# Mutations in a minibinder against Ubiquitin-associated protein 1

Target sequence, from Ubiquitin-associated protein 1: MVTPPNFSVSQVPNTPSCPQAYSELQTLSPSERQCVETVVNMGYPYECVLRAMKKKGENIEQILDYLFVHGQLCEKGFDPLLVEEALEMHQCSEEKMMEFLQLMSKFKEMGFELKDIKEVLLLHNNDQDNALEDLMARAGAS

Starting minibinder, 87 residues: PSKIEILKELMREFRNDEDVKKRAEKYAKKNGLSLDTVLRRIRRHINRLYNFGKYLLEEEGKEIDEVIRILKRRYKRGTRLILGEYQ

The predicted pose of the binder on its target:
């Protein structure tokens, strides 16, 4: 298998999800393409791997950690967008990341805007009561 | 036994982990999930650990003892996340 990018022999999962996925693959360096293929061969979809590599670089262990955590939290029912936000903001602490995610989900259900939610949670260090009071004050000060 | 056979035996130890099974039962009950659903998530994690272990042995050429240490660490962290043990 000299030119693995093609996988023309139906190894490509079912069908590429869209032409944009193929176009993004063509802009990758050879080392990036090899990194993506390595992780895909472990059982992860191309698009998820590309997204994870753009966030984590060519570090296989970090890509796998991202894919695992993101996938598990989505399976638990969290909004994938909120999961991405939480992972970006609290990369060094799973405890802080989970606190942030749970509070964002709660405040979003209460009808607050994501921009405000993110700001108050960072300002108040994930303190639910202070963040809520701040959010309520912002909504009343229009 | 070959390095791959050692790796497979480690995965069997993970699949037979009584402590994780008890924690999975508690988690499933607390969250209104079937135990089978929670155990499938754990088994999928184990299957992915096996594929990563093969990669570490075959592509990075790591020693089997180092691979075992890496996989045990990731297994522990992954089961904690699956079972909601961040509080």

The site was largely helical. Binder helix 3 lay across target Met42, Tyr44, Ile60, Leu64 and Phe68, while binder helix 4 covered target Phe68, Val69 and Gln72. Target Asp65, Glu75 and Lys76 offered charged partners around this mostly nonpolar surface.

No binding was measured; every structure and outcome here was predicted. Each mutant was compared with the parent sequence, the best design up to that point, and mutations were carried forward only where stated.

## p.Gln87Asn

The binder's C-terminal Gln87 had no persistent target contact. Following p.Gln87Asn, the complex showed essentially unchanged predicted binding. Asn87 also lacked a partner, so shortening this amide side chain probably mattered little.

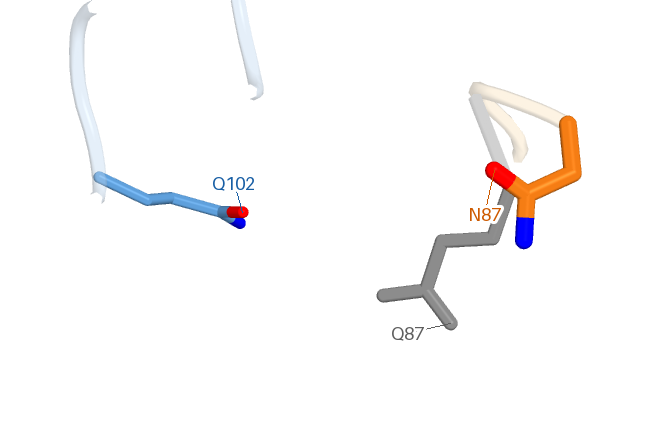
The p.Gln87Asn site with target Gln102, showing the old side chain in gray, the new in orange and the target in blue. Only one of the repeated predictions is pictured each time, with dashes for its possible hydrogen bonds; the text follows the consensus of the predictions, so the two can differ.

## p.Arg48Phe

Mutation p.Arg48Phe was evaluated in binder helix 3, where Arg48 rested against target Tyr44. This binder was predicted to bind more weakly than the parent sequence. Phe48 met target Leu64 instead, and binder Asn51 and Phe52 lost hold of target Met42, suggesting that the rigid ring displaced its neighbors.

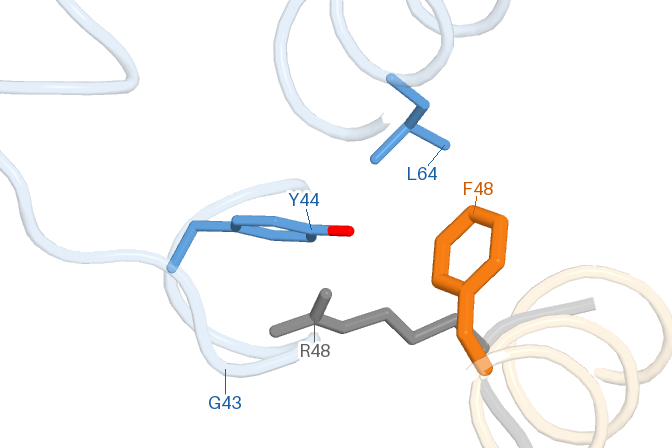
Mutation p.Arg48Phe with target Gly43, Tyr44 and Leu64.

## p.Arg48Trp + p.Tyr86Asp

Binder Arg48 touched target Tyr44, and binder loop residue Tyr86 lay against target Glu94 and Met98. As a variant of the parent sequence, p.Arg48Trp + p.Tyr86Asp was predicted to be a far weaker binder. No reliable binding arrangement emerged. Tryptophan's bulk, a new negative charge near target Glu94, or both may have been responsible.

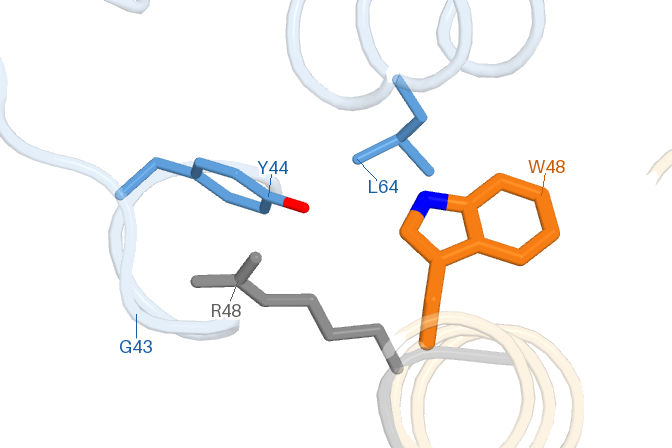
Mutation p.Arg48Trp with target Gly43, Tyr44 and Leu64.

## p.Arg74Val

Arg74, in binder helix 4, formed a salt bridge with target Asp65. Following p.Arg74Val, predicted binding was severely impaired. The binder could not be placed with confidence. Short, uncharged valine cannot form the bridge, which may have helped orient the helix.

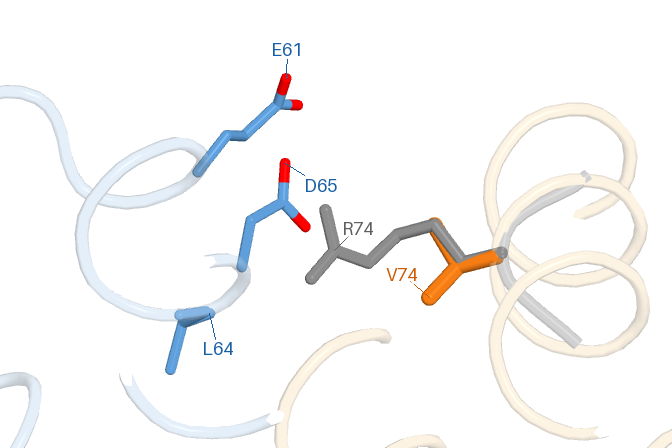
The p.Arg74Val mutant laid onto the parent's pose, with target Glu61, Leu64 and Asp65.

## p.Phe52Met + p.Ile82Leu

Phe52, in binder helix 3, contacted target Met42, Glu61 and Leu64. Ile82, in binder helix 4, touched target Phe68 and Gln72, and its backbone hydrogen-bonded to target Lys76. On evaluation, p.Phe52Met + p.Ile82Leu was predicted to bind more weakly than the parent sequence.

Met52 kept only target Leu64, and Leu82 only target Gln72. Binder Tyr86 gained a hydrogen bond to target Lys76, but binder Arg41 and Leu81 lost target Glu75 and Phe68, respectively. Poorer packing at either position could account for the result.

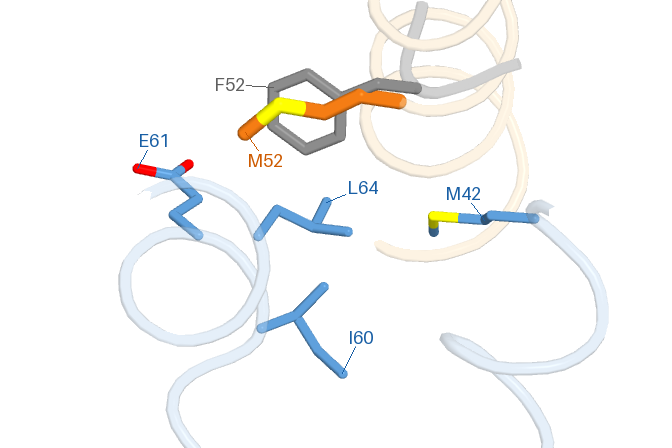
Mutation p.Phe52Met with target Met42, Ile60, Glu61 and Leu64.

## p.Tyr55Met

Tyr55, in binder helix 3, covered target Thr38, Met42 and Ile60. As a variant of the parent sequence, p.Tyr55Met was a weaker binder in the model. Met55 no longer reached target Thr38, and binder Asn51 lost its hydrogen bond to the target Met42 backbone. The broad ring probably steadied this region better than a flexible chain.

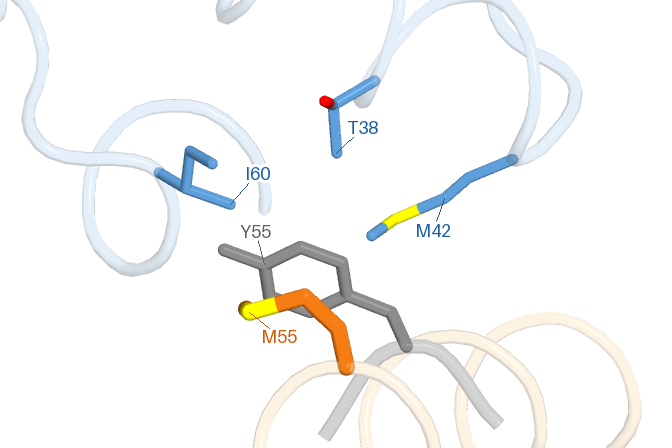
Mutation p.Tyr55Met with target Thr38, Met42 and Ile60.

## p.Arg74Glu

Binder Arg74 paired with the oppositely charged target Asp65. Following p.Arg74Glu, the complex showed impaired predicted binding. Glu74 sat close to that aspartate, presumably repelling it, and binder Phe52 lost target Met42. The contacts did not explain why charge reversal cost less than valine had.

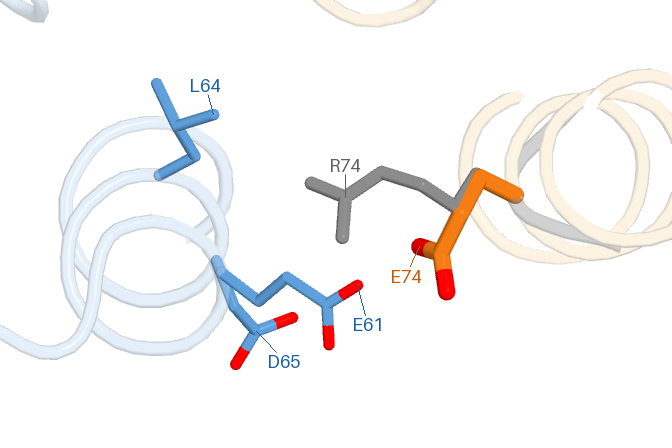
Mutation p.Arg74Glu with target Glu61, Leu64 and Asp65.

## p.Arg41Gln + p.Tyr55Met

The pair p.Arg41Gln + p.Tyr55Met was evaluated in binder helix 3, where Arg41 formed a salt bridge with target Glu75 and Tyr55 covered target Thr38, Met42 and Ile60. This binder was computed to bind more weakly than the parent sequence. Gln41 hydrogen-bonded to target Gln72 instead, Met55 missed target Thr38, and binder Asn51 and Phe52 lost target Met42. Because p.Tyr55Met was unfavorable alone, the effect of Gln41 remained unclear.

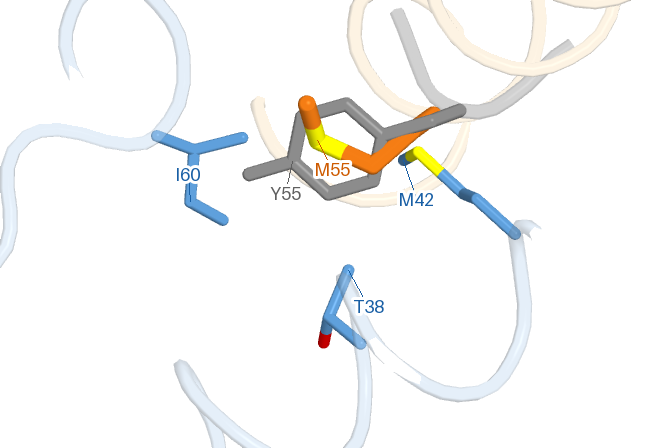
Mutation p.Tyr55Met in the double mutant, with target Thr38, Met42 and Ile60.

## p.His45Met + p.Asn51Leu

In binder helix 3, His45 leaned on target Phe68, while Asn51 touched target Met42 and hydrogen-bonded to its backbone. As a variant of the parent sequence, p.His45Met + p.Asn51Leu was expected to be a weaker binder.

Met45 touched target Phe68 and Gln72, and Leu51 kept the packing without the hydrogen bond. Binder Tyr27, Arg41 and Leu81 lost target Lys76, Glu75 and Phe68, respectively. These losses apparently outweighed new packing of binder Arg74 against target Asp65 and a salt bridge from binder Arg80 to target Glu94.

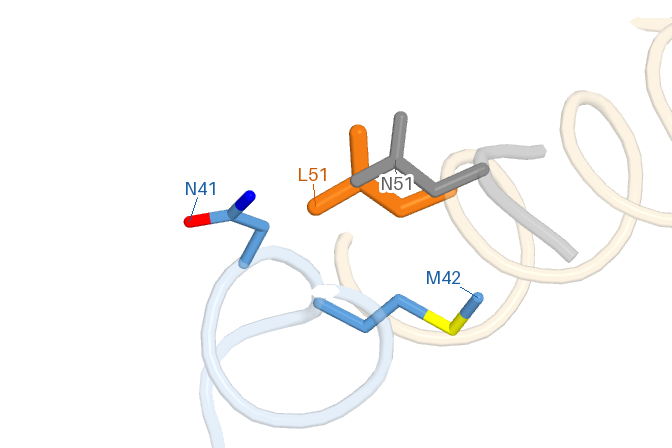
Mutation p.Asn51Leu with target Asn41 and Met42.

## p.Asn51Tyr + p.Arg80Glu

Binder Asn51 engaged target Met42, whereas Arg80, in binder helix 4, had no stable partner. Following p.Asn51Tyr + p.Arg80Glu, predicted binding was about the same. Tyr51 lay against target Met42 without the hydrogen bond, and Glu80 remained unpaired. That bond seemed dispensable here, perhaps because ring packing compensated.

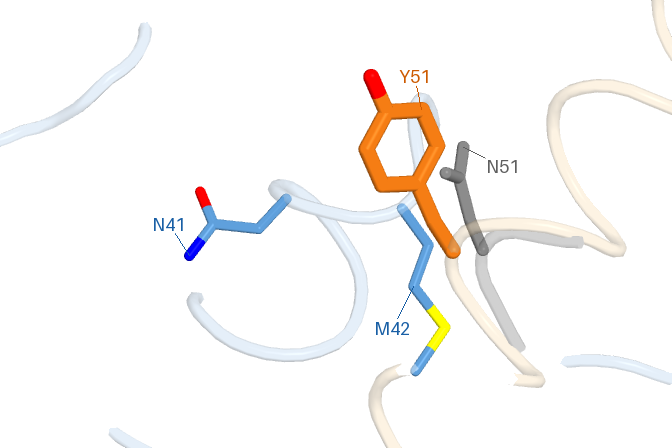
Mutation p.Asn51Tyr with target Asn41 and Met42.

## p.Phe52Met

Mutation p.Phe52Met was evaluated alone, replacing the binder ring that spanned target Met42, Glu61 and Leu64. This binder was predicted to bind more weakly than the parent sequence. Met52 again kept only target Leu64. New contacts from binder Arg48, Leu56 and Arg77 to target Tyr44, Glu61 and Glu94, respectively, apparently could not replace the ring's coverage.

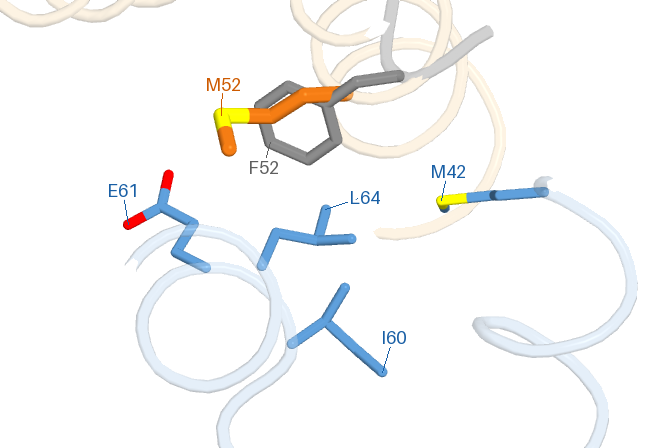
The single mutation p.Phe52Met with target Met42, Ile60, Glu61 and Leu64.

## p.Phe52Ile + p.Tyr86Asn

Binder Phe52 contacted target Met42, Glu61 and Leu64, and binder Tyr86 contacted target Glu94 and Met98. As a variant of the parent sequence, p.Phe52Ile + p.Tyr86Asn was modelled as a weaker binder. Ile52 reached only target Leu64, Asn86 had no lasting contact, and binder Tyr27 and Asn51 lost their hydrogen bonds to the target. Removing either ring plausibly contributed.

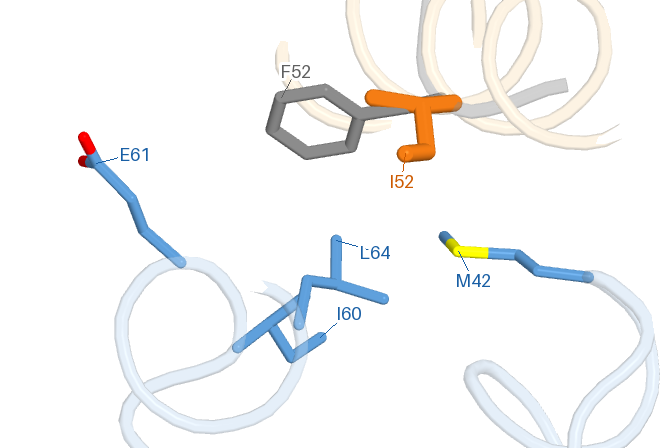
Mutation p.Phe52Ile with target Met42, Ile60, Glu61 and Leu64.

## p.His45Ile

Binder His45 rested on target Phe68. Following p.His45Ile, the complex showed greatly impaired predicted binding. Ile45 touched target Phe68 and Gln72, but binder Leu81 lost target Phe68 and Val69, and binder Arg41 lost its salt bridge. Like methionine earlier, isoleucine may have disturbed the seating of binder helix 4, although the contacts did not fully explain the larger penalty.

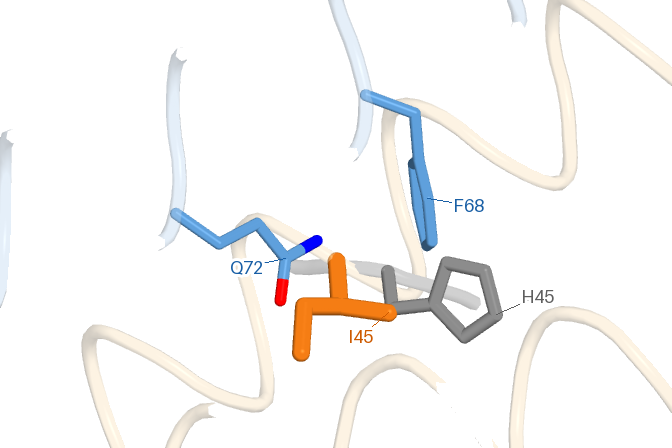
Mutation p.His45Ile with target Phe68 and Gln72.

## p.Arg44Phe + p.His45Tyr

The pair p.Arg44Phe + p.His45Tyr was evaluated in binder helix 3, where Arg44 formed a salt bridge with target Glu75 and His45 touched target Phe68. This binder was predicted to bind far more weakly than the parent sequence. Its placement was too uncertain to assign contacts. Lost charge pairing and crowding by adjacent rings were both possible causes.

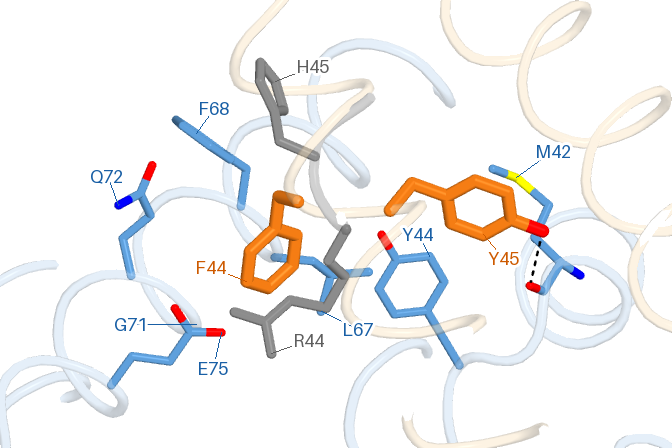
Mutations p.Arg44Phe + p.His45Tyr with target Met42, Tyr44, Leu67, Phe68, Gly71, Gln72 and Glu75.

## p.Lys30Glu + p.Arg48Val

Lys30, in binder helix 2, had no persistent target contact, while binder Arg48 touched target Tyr44. As a variant of the parent sequence, p.Lys30Glu + p.Arg48Val was predicted to be a stronger binder, and both mutations were carried forward. Val48 kept target Tyr44, and Glu30 gained no partner. Compact valine may have fitted where aromatics had not, or reduced positive charge may have helped, but neither mutation was tested alone.

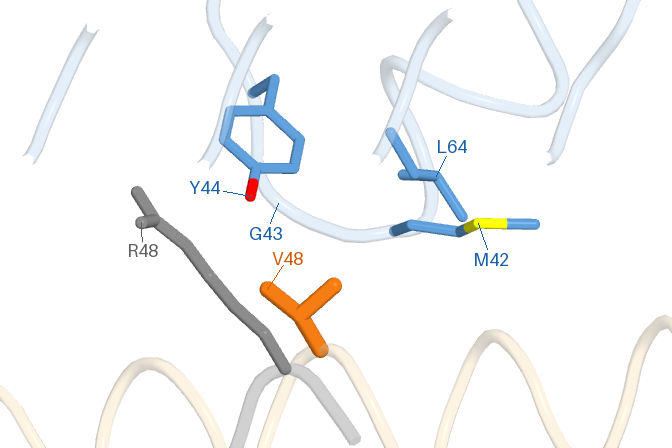
Mutation p.Arg48Val with target Met42, Gly43, Tyr44 and Leu64.

## p.Leu49Glu

Leu49, in binder helix 3, made no stable target contact. Following p.Leu49Glu, the complex showed improved predicted binding, and this mutant became the parent sequence. Glu49 had no target partner either, but the backbone of binder Gln87 gained hydrogen bonds to target Glu94 and the target Glu95 backbone. The effect was presumably indirect, and the contacts did not reveal its route.

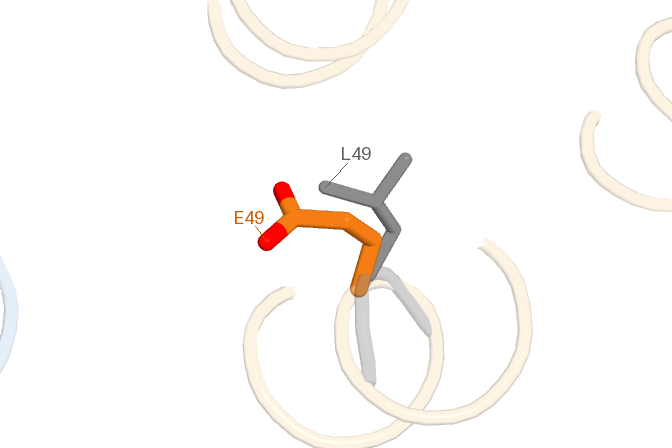
Mutation p.Leu49Glu, with no target residue near enough to be drawn.

## p.Leu81Phe

Mutation p.Leu81Phe was evaluated in binder helix 4, where Leu81 contacted target Phe68, Val69 and Gln72. This binder was predicted to bind more strongly than the parent sequence and replaced it. Phe81 kept those contacts and also reached target Leu73, Glu94 and Met97. Its backbone and binder Tyr86 both gained hydrogen bonds to target Lys76. The ring probably filled a largely nonpolar recess that leucine had only partly occupied.

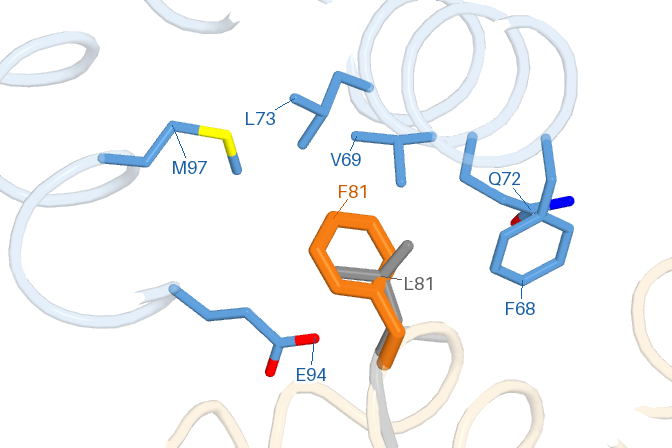
Mutation p.Leu81Phe with target Phe68, Val69, Gln72, Leu73, Glu94 and Met97.

## p.Phe81Trp + p.Ile82Phe

Binder Phe81 contacted target Phe68, Val69, Gln72, Leu73, Glu94 and Met97, and binder Ile82 touched target Phe68 and Gln72. Both backbones hydrogen-bonded to target Lys76. As a variant of the parent sequence, p.Phe81Trp + p.Ile82Phe was predicted to be a far weaker binder.

Trp81 exchanged target Gln72 for Met98 and hydrogen-bonded to target Glu94, Phe82 kept the earlier packing, and binder Val48 gained target Met42. However, both backbone bonds disappeared, as did the salt bridge of binder Arg44. Binder Tyr86 lost target Glu94 and merely touched target Lys76. The larger rings together probably overfilled the site.

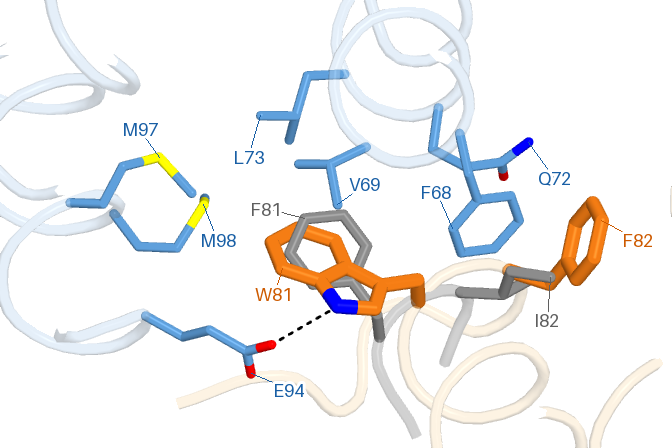
Mutations p.Phe81Trp + p.Ile82Phe with target Phe68, Val69, Gln72, Leu73, Glu94, Met97 and Met98.

## Final design and target preferences

The best design carried p.Lys30Glu + p.Arg48Val + p.Leu49Glu + p.Leu81Phe. It was predicted to bind far more strongly than the starting minibinder, through a confidently modelled interface.

Final sequence: PSKIEILKELMREFRNDEDVKKRAEKYAKENGLSLDTVLRRIRRHINVEYNFGKYLLEEEGKEIDEVIRILKRRYKRGTRFILGEYQ

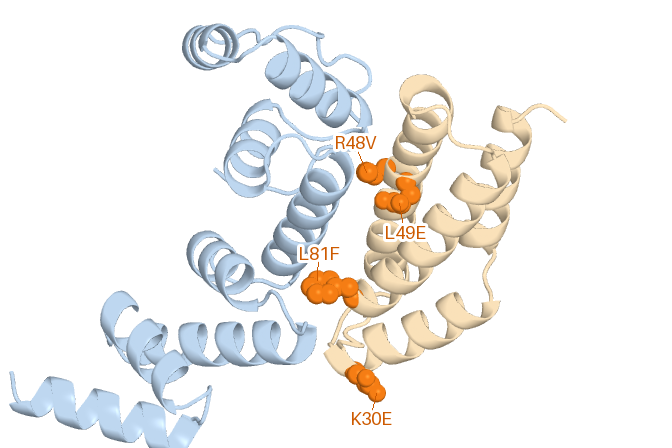
The final complex, with the target in pale blue, the binder in pale orange and the mutated side chains as orange spheres.

The predictions favored aromatic coverage of two nonpolar patches: binder Phe52 and Tyr55 over target Met42, Ile60 and Leu64, and binder Phe81 among target Phe68, Val69, Leu73 and Met97. Moderately sized binder His45, Val48 and Ile82 completed the packing, while binder Tyr86 covered target Glu94, Glu95 and Met98.

Around this core, they favored positive charges facing the target's acids. Binder Arg41 and Arg44 paired with target Glu75, and binder Arg73, Arg74 and Arg77 with the patch formed by target Glu61 and Asp65. Target Lys76 received hydrogen-bond partners from binder Tyr27, Tyr86 and the backbone at 81 and 82. Away from the interface, glutamate was preferred to leucine at binder position 49.

The predictions disfavored methionine at binder position 52 or 55, loss of Arg74, phenylalanine at 48 and isoleucine at 45. Larger rings at both 81 and 82 were also disfavored. Mutants lacking binder Arg41, Arg44 or Tyr86 fared poorly too, although each carried a second mutation.